The target is a cupin type-2 domain-containing protein from a bacterium of the candidate phyla, and the sequence shown may be just one domain of it. The binder is a nanobody of 118 residues.

Target sequence: MINRVFEFTHPALPGVSVFALGTETEIGKRQEVLVCIPPNGTIPLHKHSVDAEMYIVHGTATLLSDDSELDGAVVATGTRVFFQKSMNHGFKAGDKGMKFISRNNGIVNADSQKWDIEFAAV

Starting nanobody: QVQLVESGGGLVQPGGSLRLSCVASGFSLSSYPINWFRQAPGKEREFVAGVLRKTGTAYYADSVKGRFTVSRDDAKNTVYLQMNSLKPEDTGVYYCKRFTSKTGEDLWGQGTQVTVSS

The two are predicted to dock like this:
């Protein structure tokens, strides 16, 4: 069986695609998504109400983070990054873009119009 | 003024080795992750290697993995890039970079030229 997965987009994240993996959306469940950031794209500093475990599968990005150990670090394929709930994080993708799998300890993207995302004030 | 200064570049034959240095002034390297980038003529800057400040965890681009080693000496406020088994495709200007979301600015060094040619 070959199925097209759900794709979520967000107006504040131009060019970024989020693909549901193995689940659609279910409150109280873990969520797995593939996030694709275009070449030189940015996911600004933001937070979720759930923990997220991220695995980089393509390209590179510079991390944005409240954690001084992580802020400014470059991540590449094979890197695991964990963000506790309510920690601000973001990405500045390199010239080949960046893709990661996120294992969220809750639903972040219920549909394209309902996201558990709070962008940091400038 | 804060700055990063790279040195140690030069002309080397294929299979040779070079050790690059990145010295920080005006701030402590122990407070930041530091990353190496390179730029070949007519190409975009690309990530080469990086090192986290506390754990010393190193990351490498696939093209240099197993050949390059990044390290840091906090007492000298310096990050090193040991480049072994150099290839012509390693030719370019090598930069170290610091970024922090608090300022939102990339701090780049001026670069050091590495040329790998027979």
């Amino acid at each position: 069986m070959i199925n097209r997965v759900f794709e979520f987009t967000h107006p504040a994240l131009p060019g970024v695609s989020v693909f549901a993996l193995g689940t659609e959306t279910e409150i109280g469940k873990r969520q797995e998504v593939l996030v694709c950031i275009p070449p030189n794209g940015t996911i600004p500093l933001h937070k979720h109400s759930v923990d997220a475990e991220m695995y980089i599968v393509h390209g590179t990005a510079t991390l944005l983070s409240d954690d001084s150990e992580l802020d400014g670090a470059v991540v590449a394929t094979g890197t695991r990054v964990f963000f506790q709930k309510s920690m601000n994080h973001g990405f500045k993708a390199g010239d080949k873009g960046m893709k990661f799998i996120s294992r969220n300890n809750g639903i972040v993207n219920a549909d394209s119009q309902k996201w558990d995302i709070e962008f940091a004030a400038v | 003024q804060v700055q990063l200064v790279e040195s140690g570049g030069g002309l080397v034959q294929p299979g040779g080795s070079l050790r690059l240095s990145c010295v920080a002034s005006g701030f402590s390297l122990s407070s930041y992750p530091i990353n190496w980038f390179r730029q070949a003529p007519g190409k975009e800057r690309e990530f080469v290697a990086g090192v986290l400040r506390k754990t010393g965890t190193a990351y490498y681009a696939d093209s240099v993995k197993g050949r390059f080693t990044v390290s840091r000496d906090d007492a000298k406020n310096t990050v090193y890039l040991q480049m072994n088994s150099l290839k012509p495709e390693d030719t370019g200007v090598y930069y170290c970079k610091r970024f922090t979301s608090k300022t939102g600015e990339d701090l780049w060094g001026q670069g050091t030229q590495v040329t790998v040619s027979s």

The site on the target centers on an acidic loop, D67 to D71, flanked by strands that carry T62, L64, G72, A73 and V74. All three nanobody CDRs reach it, with help from the framework. Residues are numbered sequentially along each chain, not by an antibody scheme.

All structures and binding outcomes here come from computation, and none has been measured. Each variant is compared with its parent, the best design up to that point.

## Variant 1: S101→L

Nanobody S101, in CDR3, packs against target L64 and hydrogen-bonds to target D71 through both side chain and backbone. With leucine here, the design ranks far worse and has no reliable binding pose. Leucine cannot replace the hydroxyl's bond to D71, and may crowd a polar spot with a greasy, branched group.

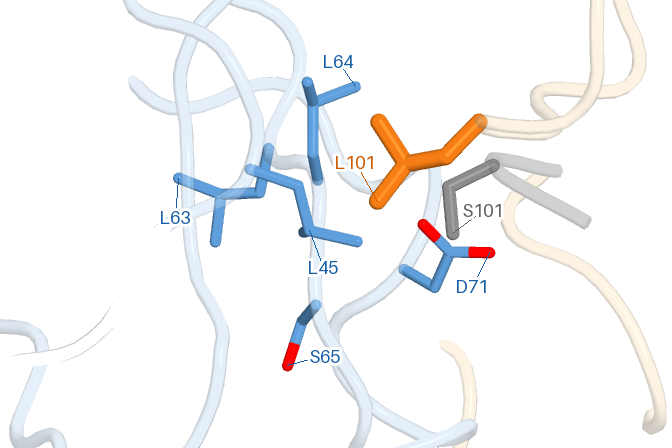
S101→L laid onto the parent's pose near target L64, S65 and D71, with the old side chain gray, the new one orange and target residues blue. The close-ups each come from a single predicted structure, whose polar contacts are dashed; some don't hold up in repeat predictions, and the text doesn't count them.

## Variant 2: L52→Y

In CDR2, nanobody L52 rests against target E69. Tyrosine is predicted to bind more weakly, and its placement is uncertain. A rigid aromatic ring may fit poorly where leucine lies along the glutamate.

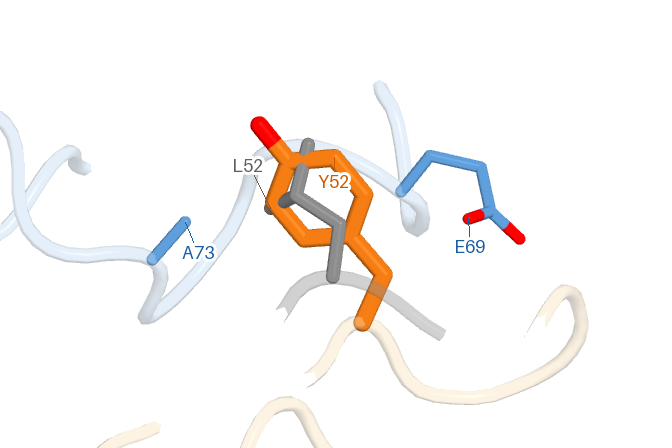
L52→Y beside target E69 and A73.

## Variant 3: L52→R

The same leucine becomes arginine, putting a positive charge near target E69. Computed binding goes down, and no dependable pose emerges. An opposite charge nearby does not guarantee a salt bridge, and the nonpolar contact may be worth more.

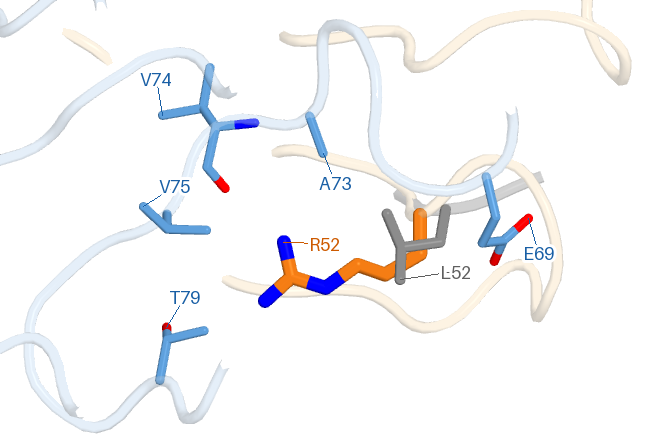
L52→R laid onto the parent's pose near target E69, A73 and V74.

## Variant 4: L52→M

Methionine takes the place of the leucine touching target E69. The mutation is predicted to be tolerated, with no clear gain, so the parent stays. M52 packs on E69 and A73, while nanobody Y59 gains packing and a backbone hydrogen bond at target V74. A flexible, nonpolar chain seems able to do leucine's job.

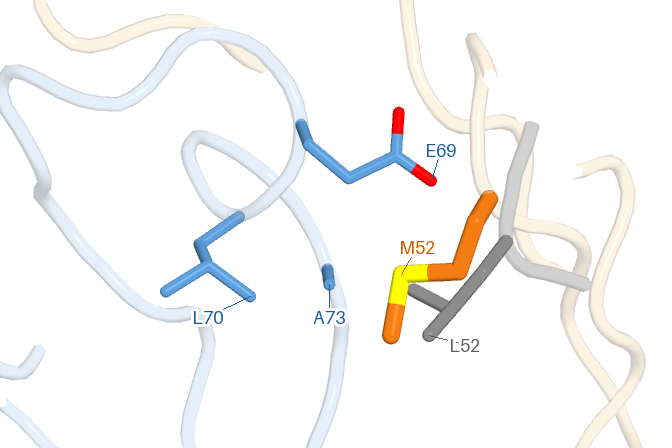
L52→M beside target E69, L70 and A73.

## Variant 5: S101→N

Asparagine replaces the CDR3 serine that bonds to target D71. This variant ranks worse, and the model cannot place it with confidence. Polarity alone appears insufficient: the amide may not reach D71 with the hydroxyl's geometry.

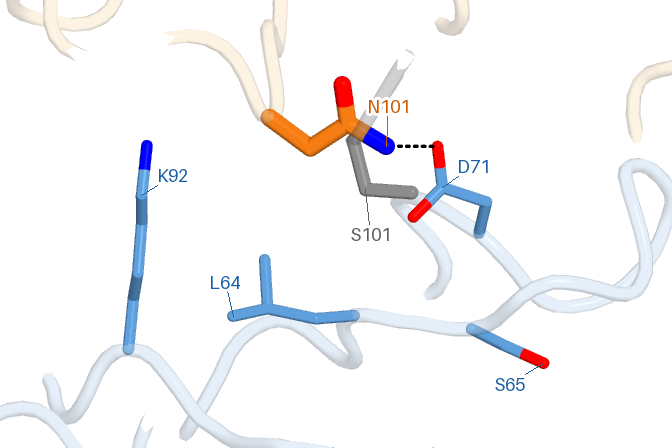
S101→N near target L64, S65, D71 and K92.

## Variant 6: R53→K

Nanobody R53, in CDR2, packs on target S68 and E69, hydrogen-bonds to the side chain and backbone of S68, and forms a salt bridge with E69. Lysine leaves computed binding about level. It retains packing and a hydrogen bond at S68 but loses the salt bridge, suggesting that the bridge adds little overall.

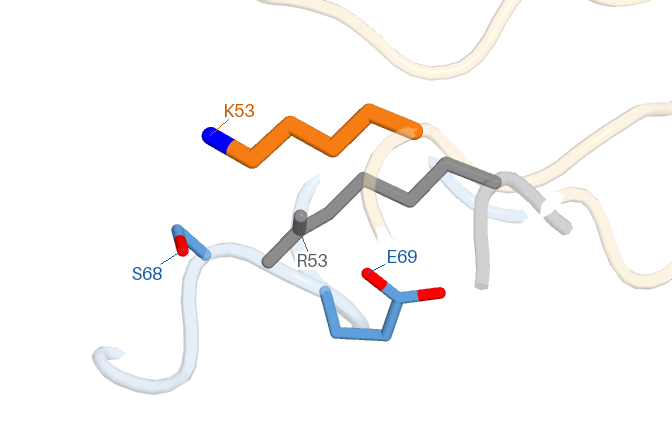
R53→K beside target S68 and E69.

## Variant 7: L52→V

Valine shortens the CDR2 side chain that leans on target E69. The change is predicted to destabilize the complex and leaves the pose unresolved. Although nonpolar, valine branches close to the backbone and may lack the reach of leucine or methionine.

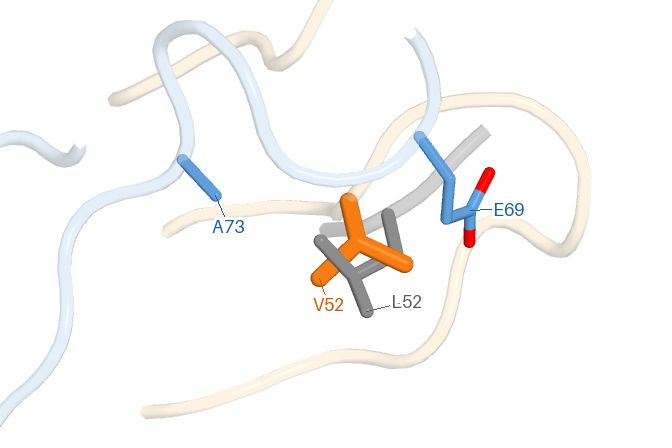
L52→V laid onto the parent's pose near target E69 and A73.

## Variant 8: L52→N

Asparagine offers roughly leucine's shape against target E69, but with a polar tip. It ranks worse, without a trustworthy pose. This points to nonpolar character mattering as well as shape.

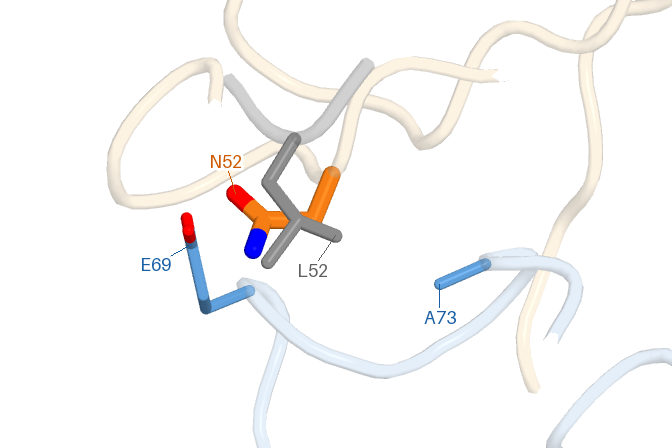
L52→N laid onto the parent's pose near target E69 and A73.

## Variant 9: K54→E

Nanobody K54, also in CDR2, packs on target E69 and hydrogen-bonds to it through its own backbone. Reversing the charge is predicted to be damaging, and no convincing pose results. Glutamate could in principle make the same backbone bond, so repulsion from the acidic loop is the likelier cause.

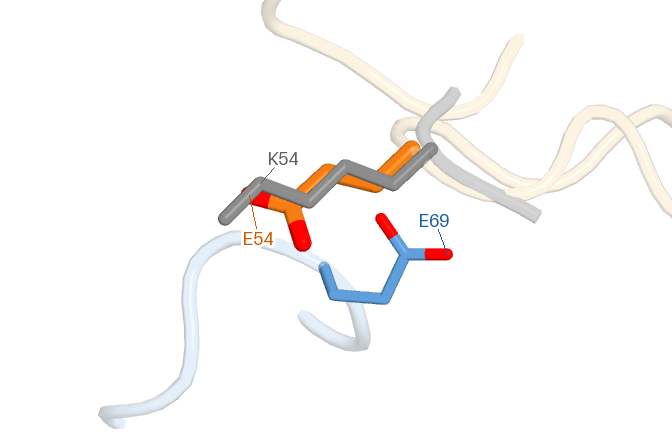
K54→E laid onto the parent's pose near target E69.

## Variant 10: N35→M

Nanobody N35, in CDR1, hydrogen-bonds to the backbone of target G72 and touches V74. Computed binding falls sharply with methionine, whose position against the target is uncertain. The longer side chain probably overfills the space beside the strand while offering no comparable polar group.

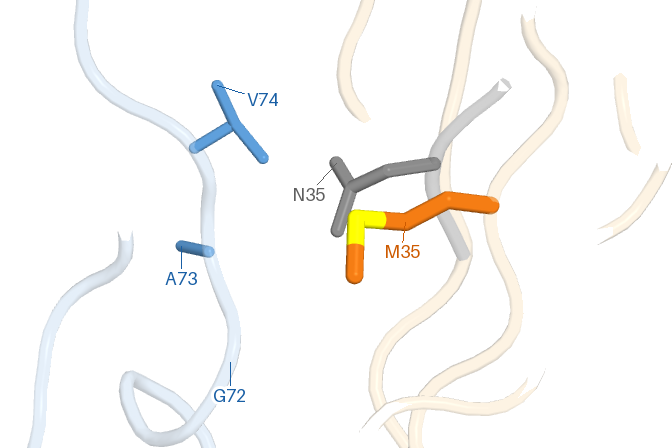
N35→M near target G72, A73 and V74.

## Variant 11: R53→I

Isoleucine removes the charge and side-chain hydrogen bonding that R53 directs at target S68 and E69. The variant ranks about the same as its parent. I53 packs on E69 and bonds to it through its backbone, so the arginine's polar contacts look dispensable.

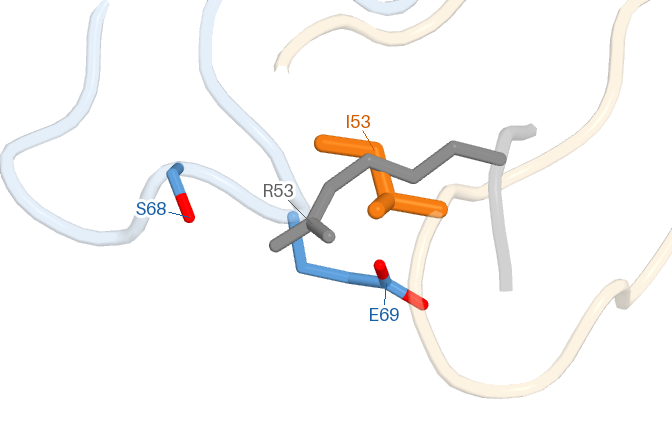
R53→I beside target S68 and E69.

## Variant 12: N35→S

Serine shortens the CDR1 residue that meets target G72 and V74. The mutation is predicted to be neutral and is not kept. S35 still touches V74 but loses the bond to G72, while nanobody Y59 gains a hydrogen bond to the V74 backbone. A small side chain seems to fit, with the new bond perhaps offsetting the lost one.

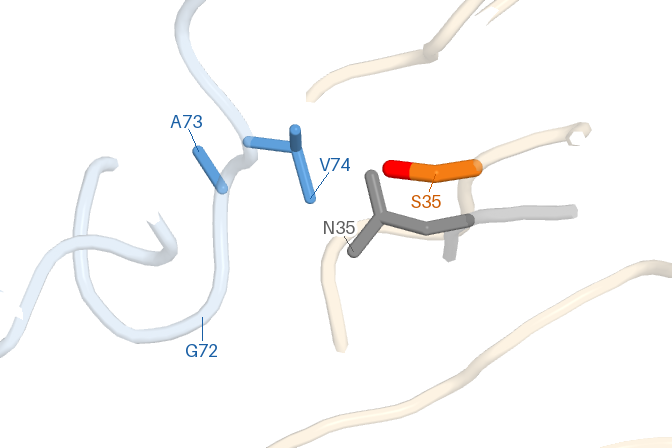
N35→S beside target G72, A73 and V74.

## Variant 13: P33→R

Nanobody P33, in CDR1, sits against target G72 and A73. Arginine is predicted to bind more weakly and yields no firm pose. Despite the acidic loop nearby, this close contact probably has little room for a long, charged side chain.

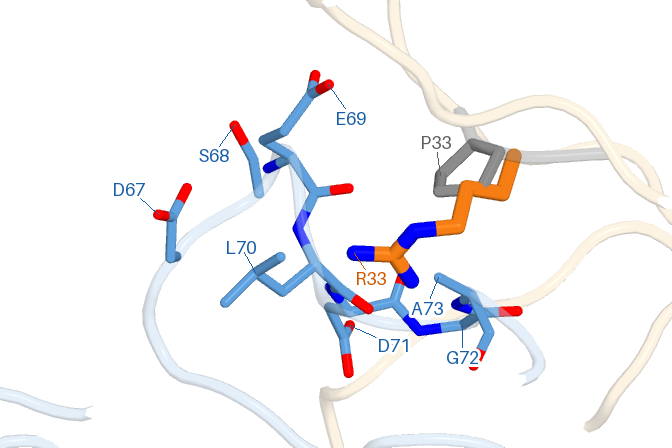
P33→R laid onto the parent's pose along target D67 to A73.

## Variant 14: R53→G

Glycine removes the whole side chain with which R53 engages target S68 and E69. The design is predicted to bind much more tightly, and becomes the new parent.

G53 only grazes E69, and the gains lie elsewhere. Nanobody P33 now packs on target L70, N35 bonds to the V74 backbone, and T55 packs on E69, although T100 loses its bond to D71. Since lysine and isoleucine made no clear difference, glycine's small size or backbone freedom may be what lets the surrounding loops settle against the target.

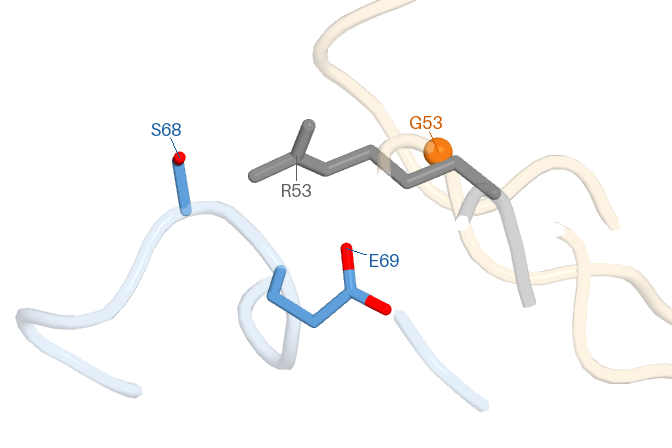
R53→G beside target S68 and E69.

## Variant 15: S101→K

On the G53 parent, lysine replaces the serine that contacts target L64 and D71. Computed binding is essentially unchanged, and serine stays. K101 preserves the backbone bond to D71, packs along target L45, L64, S65, D66 and D71, and forms a salt bridge with D66. Nanobody F47 gains contact with target A76, while P33 loses L70.

Reaching D66 may compensate for the missing hydroxyl in a way leucine and asparagine cannot, though those were tried on a different parent.

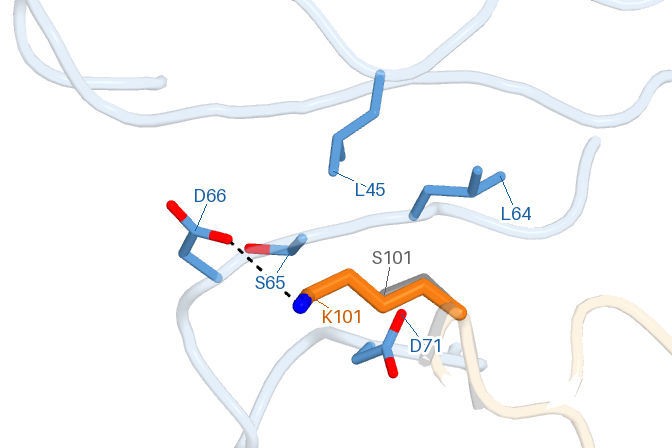
S101→K near target L45, L64, S65, D66 and D71.

## Variant 16: G53→D

Aspartate adds an acidic side chain where G53 just brushes target E69. The variant ranks far worse, with no credible pose. It likely gives up glycine's advantage and adds repulsion from E69 as well.

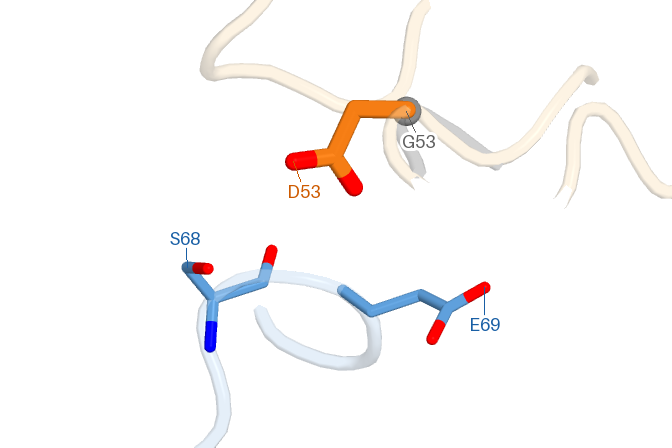
G53→D near target S68 and E69.

## Variant 17: N35→T

In the current parent, N35 bonds to the backbones of target G72 and V74 and packs on V74. Threonine is predicted to destabilize the complex strongly, leaving its geometry in doubt. Serine was tolerated on the earlier parent, so threonine's extra methyl may be the obstacle, or the asparagine may matter more now. The contacts do not settle which.

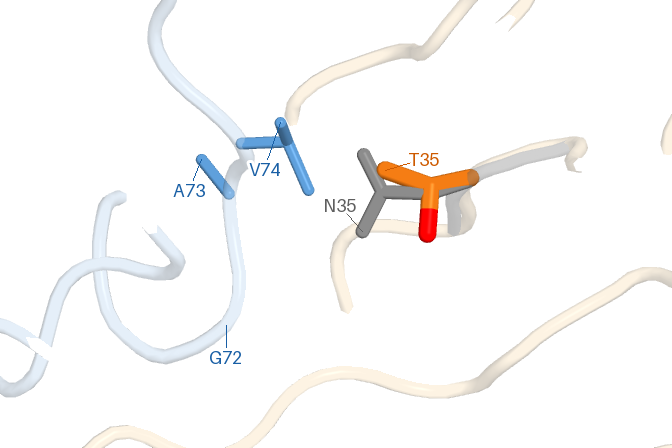
N35→T laid onto the parent's pose near target G72, A73 and V74.

## Variant 18: L52→K

Lysine replaces the leucine still resting on target E69. Computed binding drops steeply, and the nanobody cannot be placed reliably. Lysine is flexible like methionine but charged like arginine, which supports the idea that this position needs a nonpolar tip.

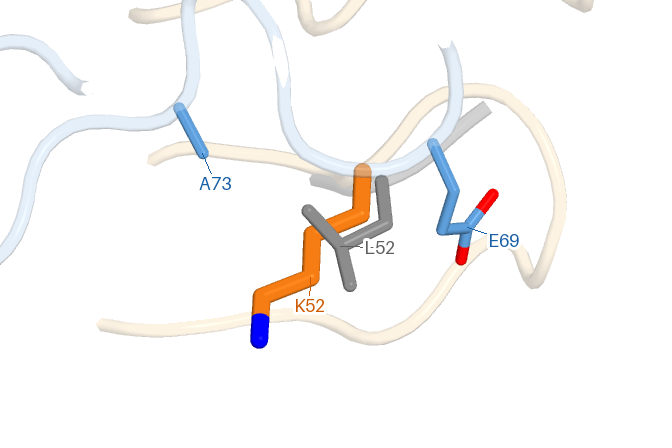
L52→K laid onto the parent's pose near target E69 and A73.

## Variant 19: P33→V

P33 now lies along the target from E69 to A73. Valine is predicted to be advantageous here, and is carried forward.

V33 packs on target L70 through A73. Nanobody G53 gains a backbone-to-backbone hydrogen bond with E69, Y59 bonds to the V74 backbone, and T100 recovers its bond to D71. In exchange, N35 loses its contacts with V74, and nanobody K97 its bond to target T62. Valine remains compact and nonpolar, unlike arginine, and removing the proline ring may let the loops adjust.

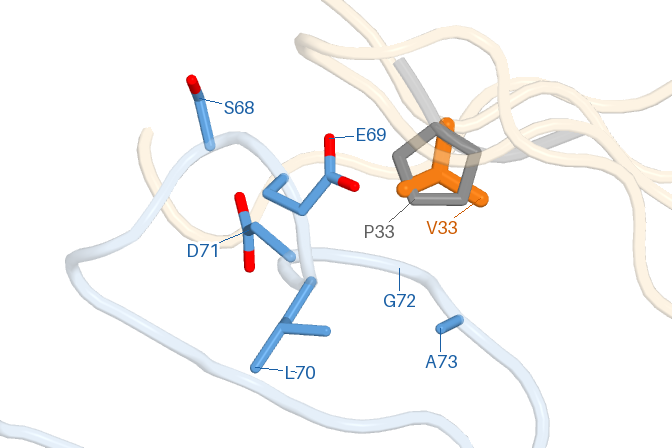
P33→V along target S68 to A73.

## The resulting design

The best design carries P33→V + R53→G. It ranks far better than the starting nanobody, and its interface is predicted with confidence.

Final nanobody: QVQLVESGGGLVQPGGSLRLSCVASGFSLSSYVINWFRQAPGKEREFVAGVLGKTGTAYYADSVKGRFTVSRDDAKNTVYLQMNSLKPEDTGVYYCKRFTSKTGEDLWGQGTQVTVSS

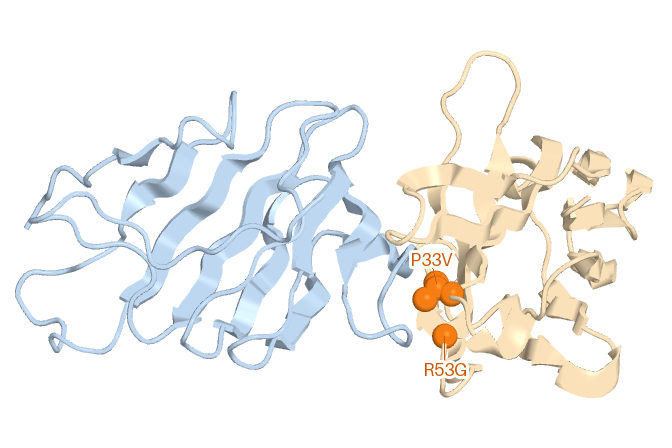
The final complex, with the target pale blue, the nanobody pale orange and the mutated positions 33 and 53 marked by orange spheres.

## What the predictions favor

The modelled interface rests on close packing and hydrogen bonds along target E69 to V74, many involving backbone atoms. In CDR1, the predictions favor a compact nonpolar residue at 33, with valine the best tried. Position 35 suits asparagine, which bonds to target G72, though serine is tolerated in the starting design.

CDR2 gathers around target E69. It does best with leucine or methionine at 52, glycine at 53, and lysine rather than glutamate at 54, where the final model shows a salt bridge to target D67. In CDR3, position 101 favors serine for bonding to target D71, or lysine reaching D66.

Other nanobody contacts were never varied, so their preferences are unknown: T55 on target E69, F47 and Y59 on V74, F99 on T62, L64 and G72, and T100 on D71. The same holds for E44, which sits close to the like charge of target D95.

The predictions argue against acidic residues at 53 and 54, arginine at 33, methionine or threonine at 35, and leucine or asparagine at 101. At 52 they disfavor aromatic, short, polar and charged replacements. Although the target loop is acidic, no added positive charge improves computed binding, and the gains come from small, uncharged residues that appear to let the nanobody fit more closely.